A nanobody against a winged helix-turn-helix protein

The target is a winged helix-turn-helix domain-containing protein from Betaproteobacteria, possibly just one domain of it: MQTIYTDTSNAAQRARLLDRLRTGPVSTFEARKNLEIMHPAGRIKELKDQGHKIEKLWVQEETETGVLHRIALYVLTGGEA

The starting nanobody is: QVQLVESGGGSVQAGGSLRLSCAASGRTSSLDAMAWFRQAPGKERENVAVIILSLGTTYYAESVKGRFTISRDNAKNTVYLQMNSLKPEDTAVYYCAAIKFISDYHRAPERYDYWGQGTQVTVSS

Predicted complex (target, then binder):
């Protein structure tokens, strides 16, 4: 059973995202699908405004059709609160 | 393309320390991250630590947090695992691994492109 997040506030989304960032990089796809965050870039900006140091890596992923897509990964790098 | 060679394994008593090294050669500029994995007899290979090479950011398995430190020496293309406060349950073959394209599946062994031969670490009580 997939975890279902009932608190949809931006504060709850930021808390989920920050916890996940402490364990590894987070793609926008992962944030939307598994953390139920529709606008991850907005939550990242808010976390950065709160003093968290989060970097964005642009990585390439080749799809099954051979198309190269640039995927954003967010990485917590410092100022871990 | 990329060759990985581990060294520094051996036997140590519980509470002791070891430092593993992984020397990377070849097209190492294409790598996003390097990692240490371990496999104990009868168990699946598990991630121990990951370092994102461009950023220096590190991640650790819960079982080793506070005891193990992954680090790098970019001038030598070498990654280290400093293992302190070793326990018998740390006994395993330790593998260095590298990945070209880091993702949010950074701990999954099947995502890693290059592997070393492994080095044995044995911790006796």
């Amino acid at each position: 059973m997939q975890t279902i997040y009932t608190d949809t506030s931006n504060a709850a989304q930021r808390a989920r995202l920050l916890d996940r960032l402490r364990t590894g990089p987070v793609s926008t796809f992962e944030a939307r699908k598994n953390l139920e965050i529709m606008h991850p870039a907005g939550r990242i900006k808010e976390l950065k405004d709160q003093g968290h140091k989060i970097e964005k890596l642009w990585v390439q992923e080749e799809t099954e059709t051979g198309v190269l897509h640039r995927i954003a990964l967010y990485v917590l790098t410092g100022g871990e609160a | 393309q990329v060759q990985l060679v581990e060294s520094g394994g051996g036997s140590v008593q519980a509470g002791g320390s070891l430092r593993l090294s992984c020397a990377a050669s070849g097209r190492t500029s294409s790598l996003d991250a390097m990692a240490w994995f371990r496999q104990a007899p009868g168990k699946e290979r598990e991630n121990v630590a990951v370092i994102i090479l461009s950023l220096g950011t590190t991640y650790y398995a819960e079982s080793v947090k506070g005891r193990f430190t992954i680090s790098r020496d970019n001038a030598k293309n070498t990654v280290y695992l400093q293992m302190n406060s070793l326990k018998p349950e740390d006994t395993a073959v330790y593998y260095c691994a590298a990945i070209k394209f880091i993702s949010d599946y950074h701990r999954a062994p099947e995502r890693y492109d290059y592997w070393g031969q492994g080095t044995q670490v044995t911790v006796s009580s």

Residues are numbered sequentially along each chain, without an antibody numbering scheme. The site on the target comprises helical R20 to T23 and E30, the loop G24 to S27, and strand residues E55, L57 to Q60, L73 and V75 to T77. The nanobody meets it mainly through CDR2 and CDR3.

All structures and effects described here are computed, and none has been checked by experiment. Each mutant is built on and compared with the reference, the best design up to that point.

1. I52F/I102L is predicted to bind worse. In the reference, I52 of CDR2 rests on the target's V75, while I102 of CDR3 only brushes P25, L57, V59 and L73. The mutant has no reliable pose. A phenyl ring may be too bulky beside V75, but the two replacements cannot be separated here.

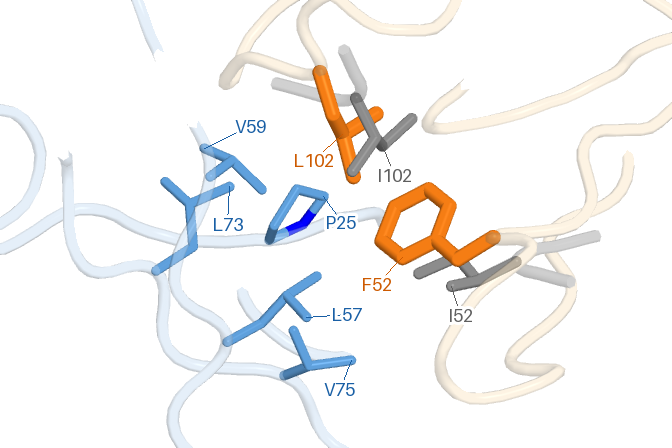
I52F and I102L near target P25, L57, V59, L73 and V75, with old side chains gray, new ones orange and target residues blue. Dashes in these pictures mark polar contacts in a single prediction; a bond that most other predictions lack is treated as absent in the text.

2. With Y59D, predicted affinity falls. The CDR2 tyrosine lies against the target's T23, G24 and P25, and the aspartate mutant cannot be placed with confidence. Aromatic rings pack well on proline and glycine, a role that a short carboxylate probably cannot fill.

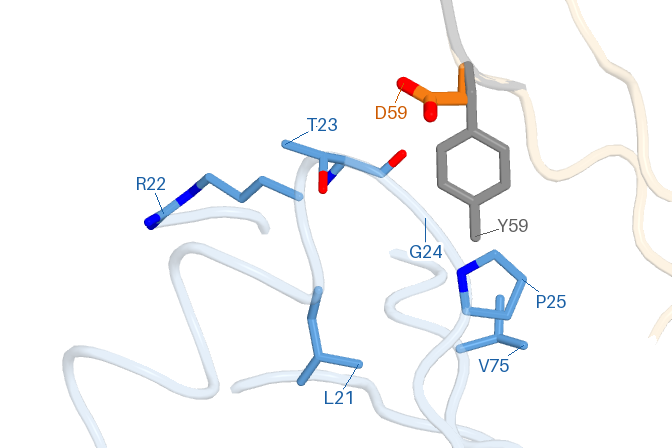
Y59D laid onto the reference pose, beside target T23, G24 and P25.

3. Y59E is also expected to hurt, and its pose is uncertain. Glutamate reaches farther than aspartate, yet still offers the target's P25 no flat face, so extra length alone seems insufficient.

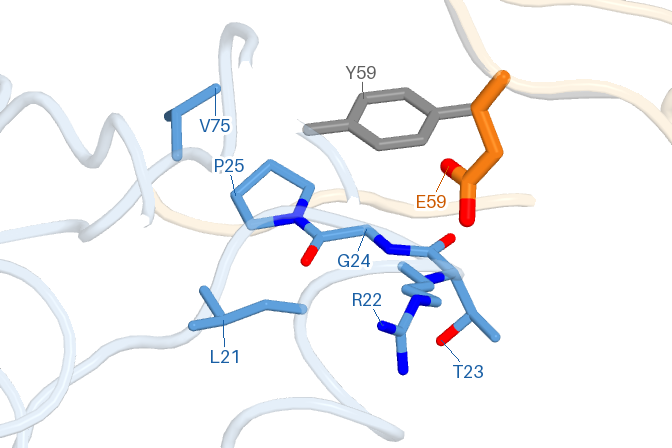
Y59E superimposed on the reference pose, near target T23, G24 and P25.

4. D32Y is expected to be a weaker binder. D32, in CDR1, only grazes the target's V59, and no dependable pose emerges with tyrosine. So marginal a contact does not explain the loss.

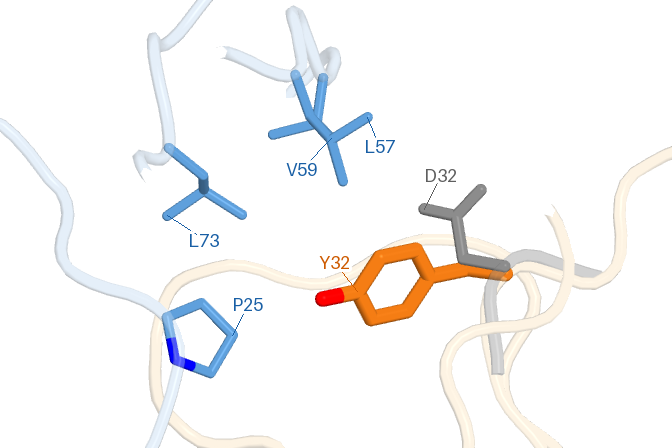
D32Y laid onto the reference pose, with target P25, L57, V59 and L73.

5. The modelled interface deteriorates with D32E/Y59D, leaving the binding mode unresolved. Removing the ring that covers target T23 to P25 is already unfavorable alone, so little can be learned about the longer acid near the target's V59.

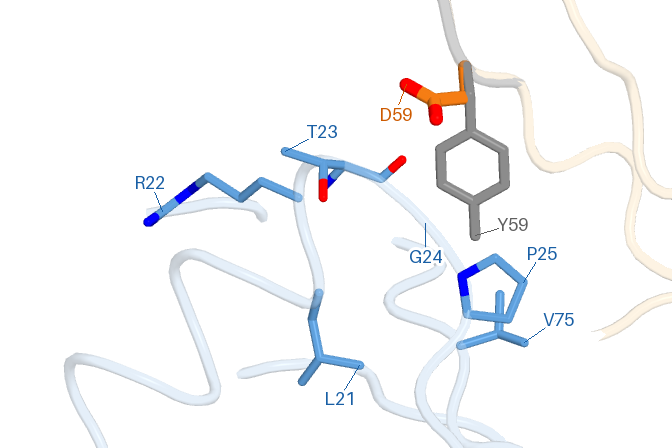
Y59D superimposed on the reference pose, with target T23, G24 and P25.

6. Y59R/H106T is predicted to bind worse and yields no trustworthy pose. Both original rings pack against the target's P25, and H106 of CDR3 also hydrogen-bonds to the backbone of T23. Stripping this loop of two partners is a plausible cause, though their shares are unknown.

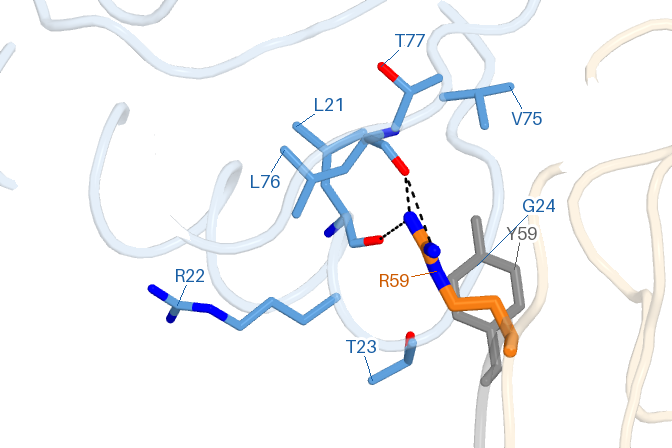
Y59R near target R22, T23 and G24.

7. L55Y lowers predicted affinity. The CDR2 leucine nestles among the target's E55, L57 and V75, whereas the tyrosine mutant has no well-defined placement. This strand surface may suit a compact aliphatic group better than a long, rigid ring.

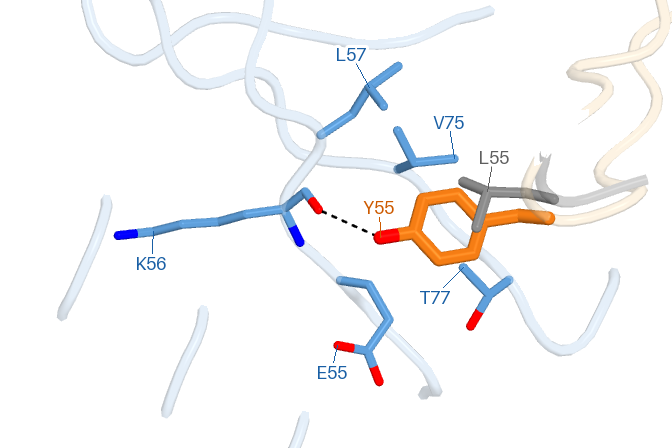
L55Y beside target E55, L57 and V75.

8. S54W/L55D is expected to hurt. In CDR2, S54 has only a glancing contact with the target's L57, while L55 supplies the packing. The new pose is unreliable, but aspartate would put a charge beside nonpolar L57 and V75 and acidic E55. The tryptophan's bulk may also contribute.

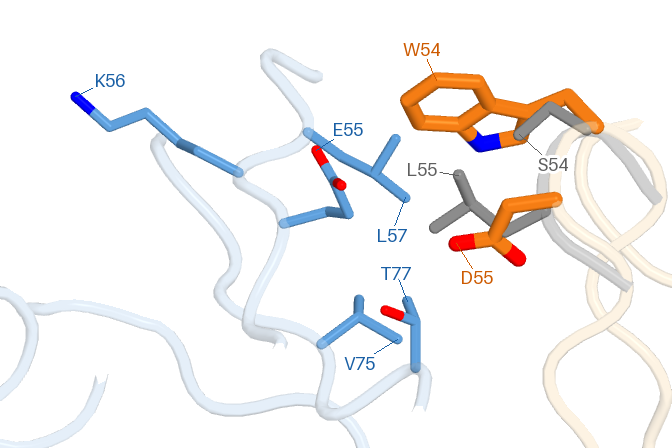
S54W and L55D laid onto the reference pose, near target E55, L57 and V75.

9. S54E/R107Y leaves predicted affinity about the same, and the reference is retained. S54's light touch on the target's L57 and the hydrogen bond from R107 of CDR3 to the T23 backbone both disappear, with neither new residue making a lasting contact. Both interactions appear dispensable, unless opposing effects cancel.

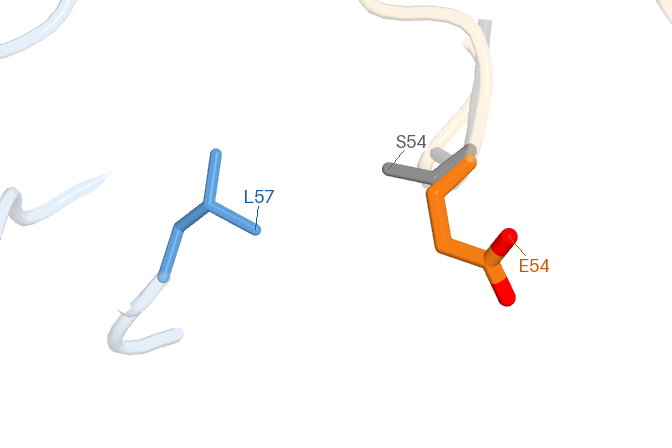
S54E with target L57.

10. T57F is expected to be a weaker binder. The small CDR2 threonine sits against the target's V75, and the mutant's pose is doubtful. Since the nanobody's I52 and L55 also gather on that valine, there may be no room for a ring.

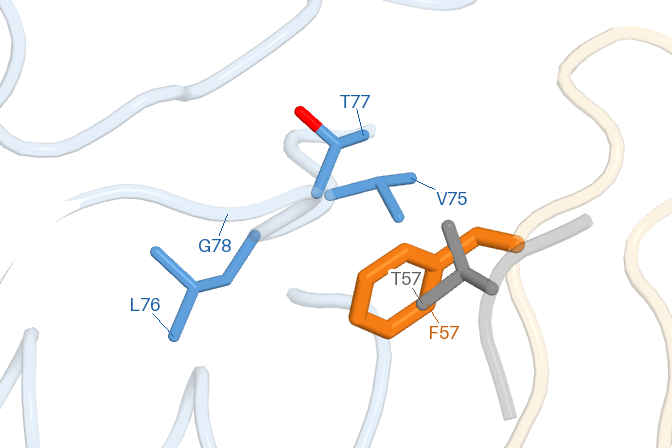
T57F near target V75, L76, T77 and G78.

11. With F101N, the modelled interface improves, and this mutant becomes the reference. The CDR3 phenylalanine scarcely reaches the target's Q60, whereas asparagine packs against it and hydrogen-bonds to its backbone. A small amide apparently suits this polar strand position, supplying a bond that a phenyl ring cannot make.

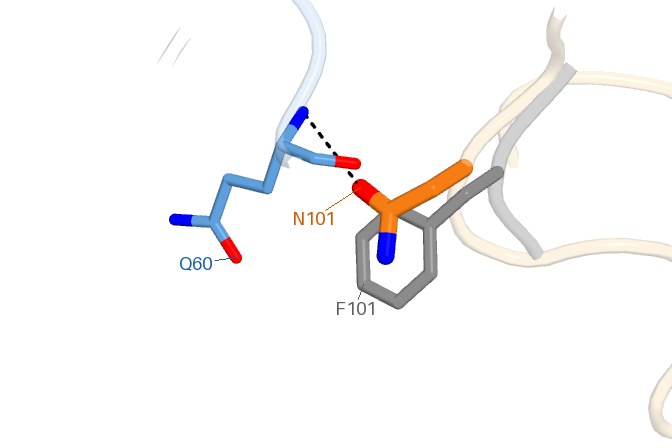
F101N beside target Q60.

12. S54V/L55M is predicted to bind worse. Valine, like serine, only skims the target's L57. Methionine keeps the leucine's contacts with target E55, L57 and V75 and adds T77, while the nanobody's I102 gains packing on P25. These contacts do not account for the decline, so broader contact is no guarantee of a better design.

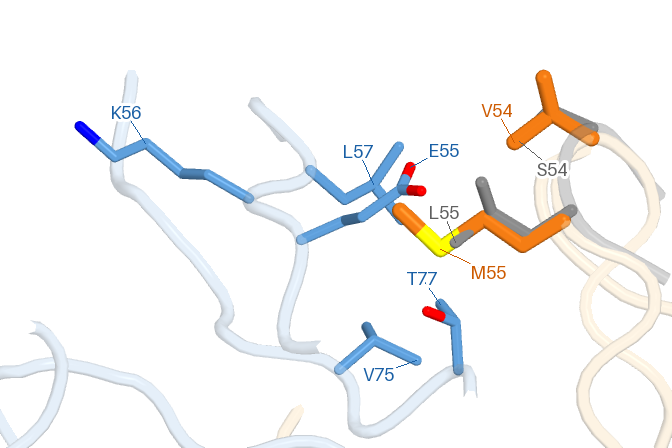
S54V and L55M with target E55, L57, V75 and T77.

13. Predicted affinity falls sharply with S103D. This CDR3 serine lies just within reach of the target's P25 and L73, and the mutant has no credible pose. A carboxylate beside these nonpolar residues would probably shed water without finding a compensating partner.

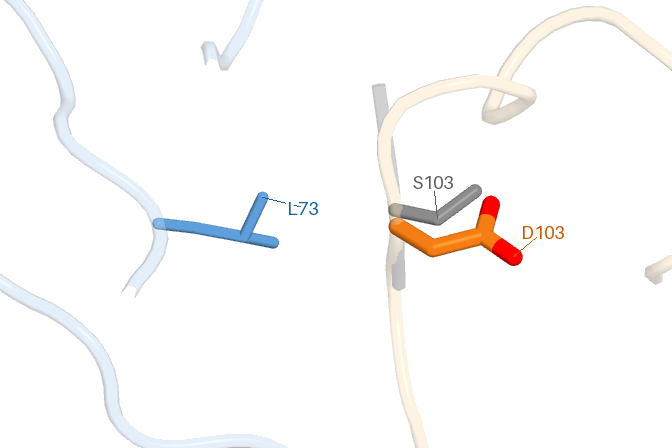
S103D near target L73.

14. Y59S is expected to hurt badly, and the complex loses its defined pose. Serine is uncharged, so charge alone is unlikely to explain the earlier losses at this position. Their common feature is removal of the ring from target T23, G24 and P25.

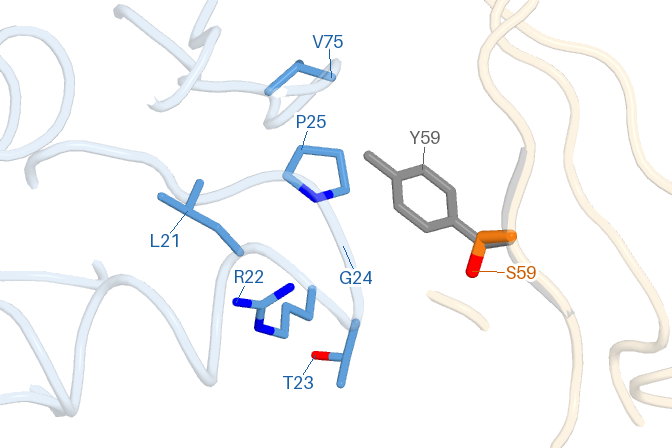
Y59S laid onto the reference pose, beside target T23, G24 and P25.

15. L55Y/I102V is expected to be a weaker binder. Tyrosine keeps contact with target E55 and L57, reaches T77 and hydrogen-bonds to the K56 backbone, but leaves V75, as does the nanobody's I52. V102 packs on target L57 instead of brushing P25, V59 and L73, and H106 gains G24. Uncovering V75 may outweigh these gains, consistent with mutant 7, although the valine's part is not isolated.

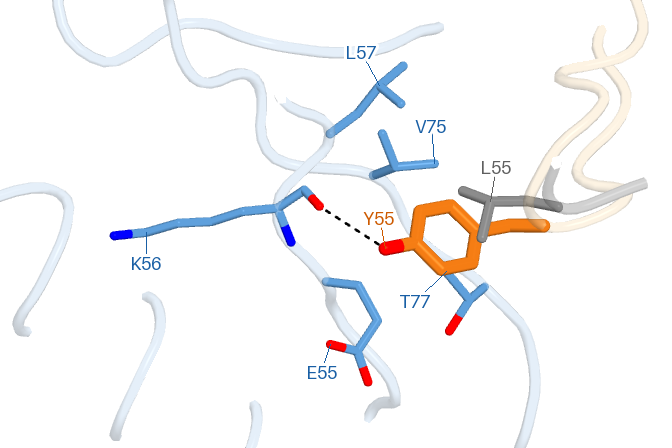
L55Y with target E55, K56, L57, V75 and T77.

16. I102L raises predicted affinity and joins F101N in the reference. Isoleucine only grazes the target's P25, V59 and L73, while leucine packs against P25 and L73. Moving the branch one carbon outward seems to fit this nonpolar patch better. The result also points to I52F as the likely liability in mutant 1, although the background differs.

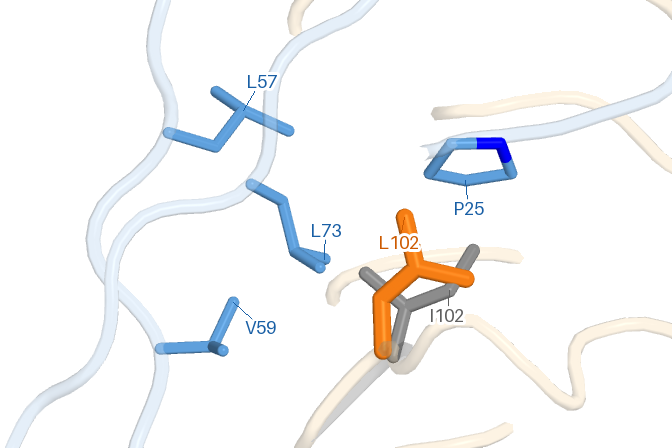
I102L among target P25, L57, V59 and L73.

17. S103D, now beside L102, is again predicted to bind far worse. Aspartate makes the same faint contacts with target P25 and L73 as serine. The nanobody's Y105 gains a hydrogen bond to target E30, but its L55 loses packing on L57. These modest shifts hardly explain so large a loss, and charge beside a nonpolar patch remains a plausible cause.

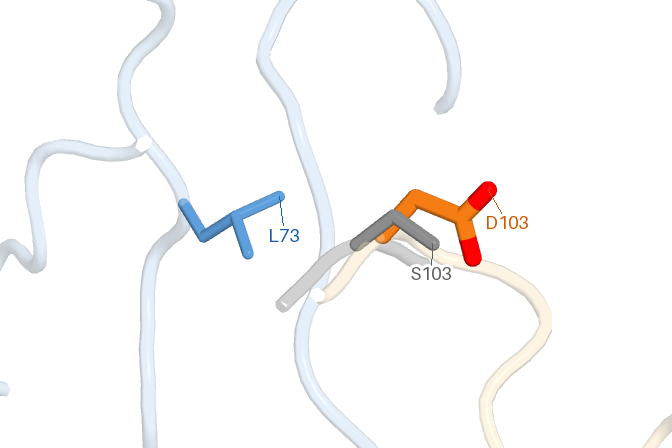
S103D beside target L73.

18. D32Q/D104T is predicted to bind better and becomes the reference. Q32 lightly touches the target's W58 as well as V59. In CDR3, D104 hydrogen-bonds to target R20 through its own backbone and to both the side chain and backbone of S27, but presses against the like charge of E30. T104 keeps the S27 backbone bond and the E30 packing, gives up the other bonds and adds one to the P25 backbone. L102 loses its packing on P25. Relief of repulsion from E30 is a reasonable explanation, though neither replacement is tested alone.

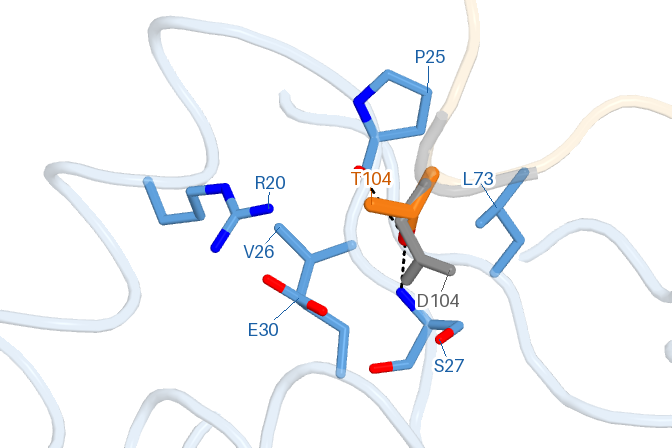
D104T with target R20, P25, S27 and E30.

The best design carries D32Q/F101N/I102L/D104T. It is predicted to bind far better than the starting nanobody, with moderate confidence in the modelled interface.

Its sequence is: QVQLVESGGGSVQAGGSLRLSCAASGRTSSLQAMAWFRQAPGKERENVAVIILSLGTTYYAESVKGRFTISRDNAKNTVYLQMNSLKPEDTAVYYCAAIKNLSTYHRAPERYDYWGQGTQVTVSS

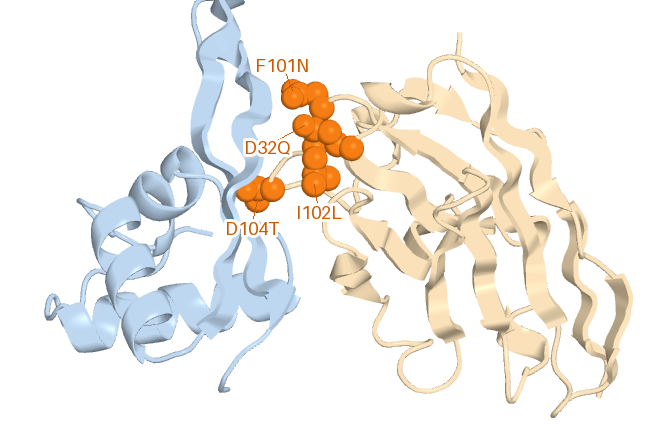
The whole final complex, with the target pale blue, the nanobody pale orange and side chains that differ from the start as orange spheres.

Against this target, the predictions favor compact side chains on the strands and rings on the loop. The nanobody's I52, L55 and T57 cluster on target V75, with L55 extending to E55, L57 and T77, and L102 covers L73. Y59 lies over target T23 to P25, while H106 packs on P25 and bonds to the T23 backbone. Small, neutral polar residues supply further backbone hydrogen bonds, N101 to target Q60 and T104 to P25 and S27.

The predictions disfavor losing the ring at nanobody position 59, placing an acid at 103, and introducing aromatic bulk at 32, 55, 57 and probably 52. A neutral residue at 104, beside the target's E30, also appears preferable to an acid, although that evidence comes from a paired replacement.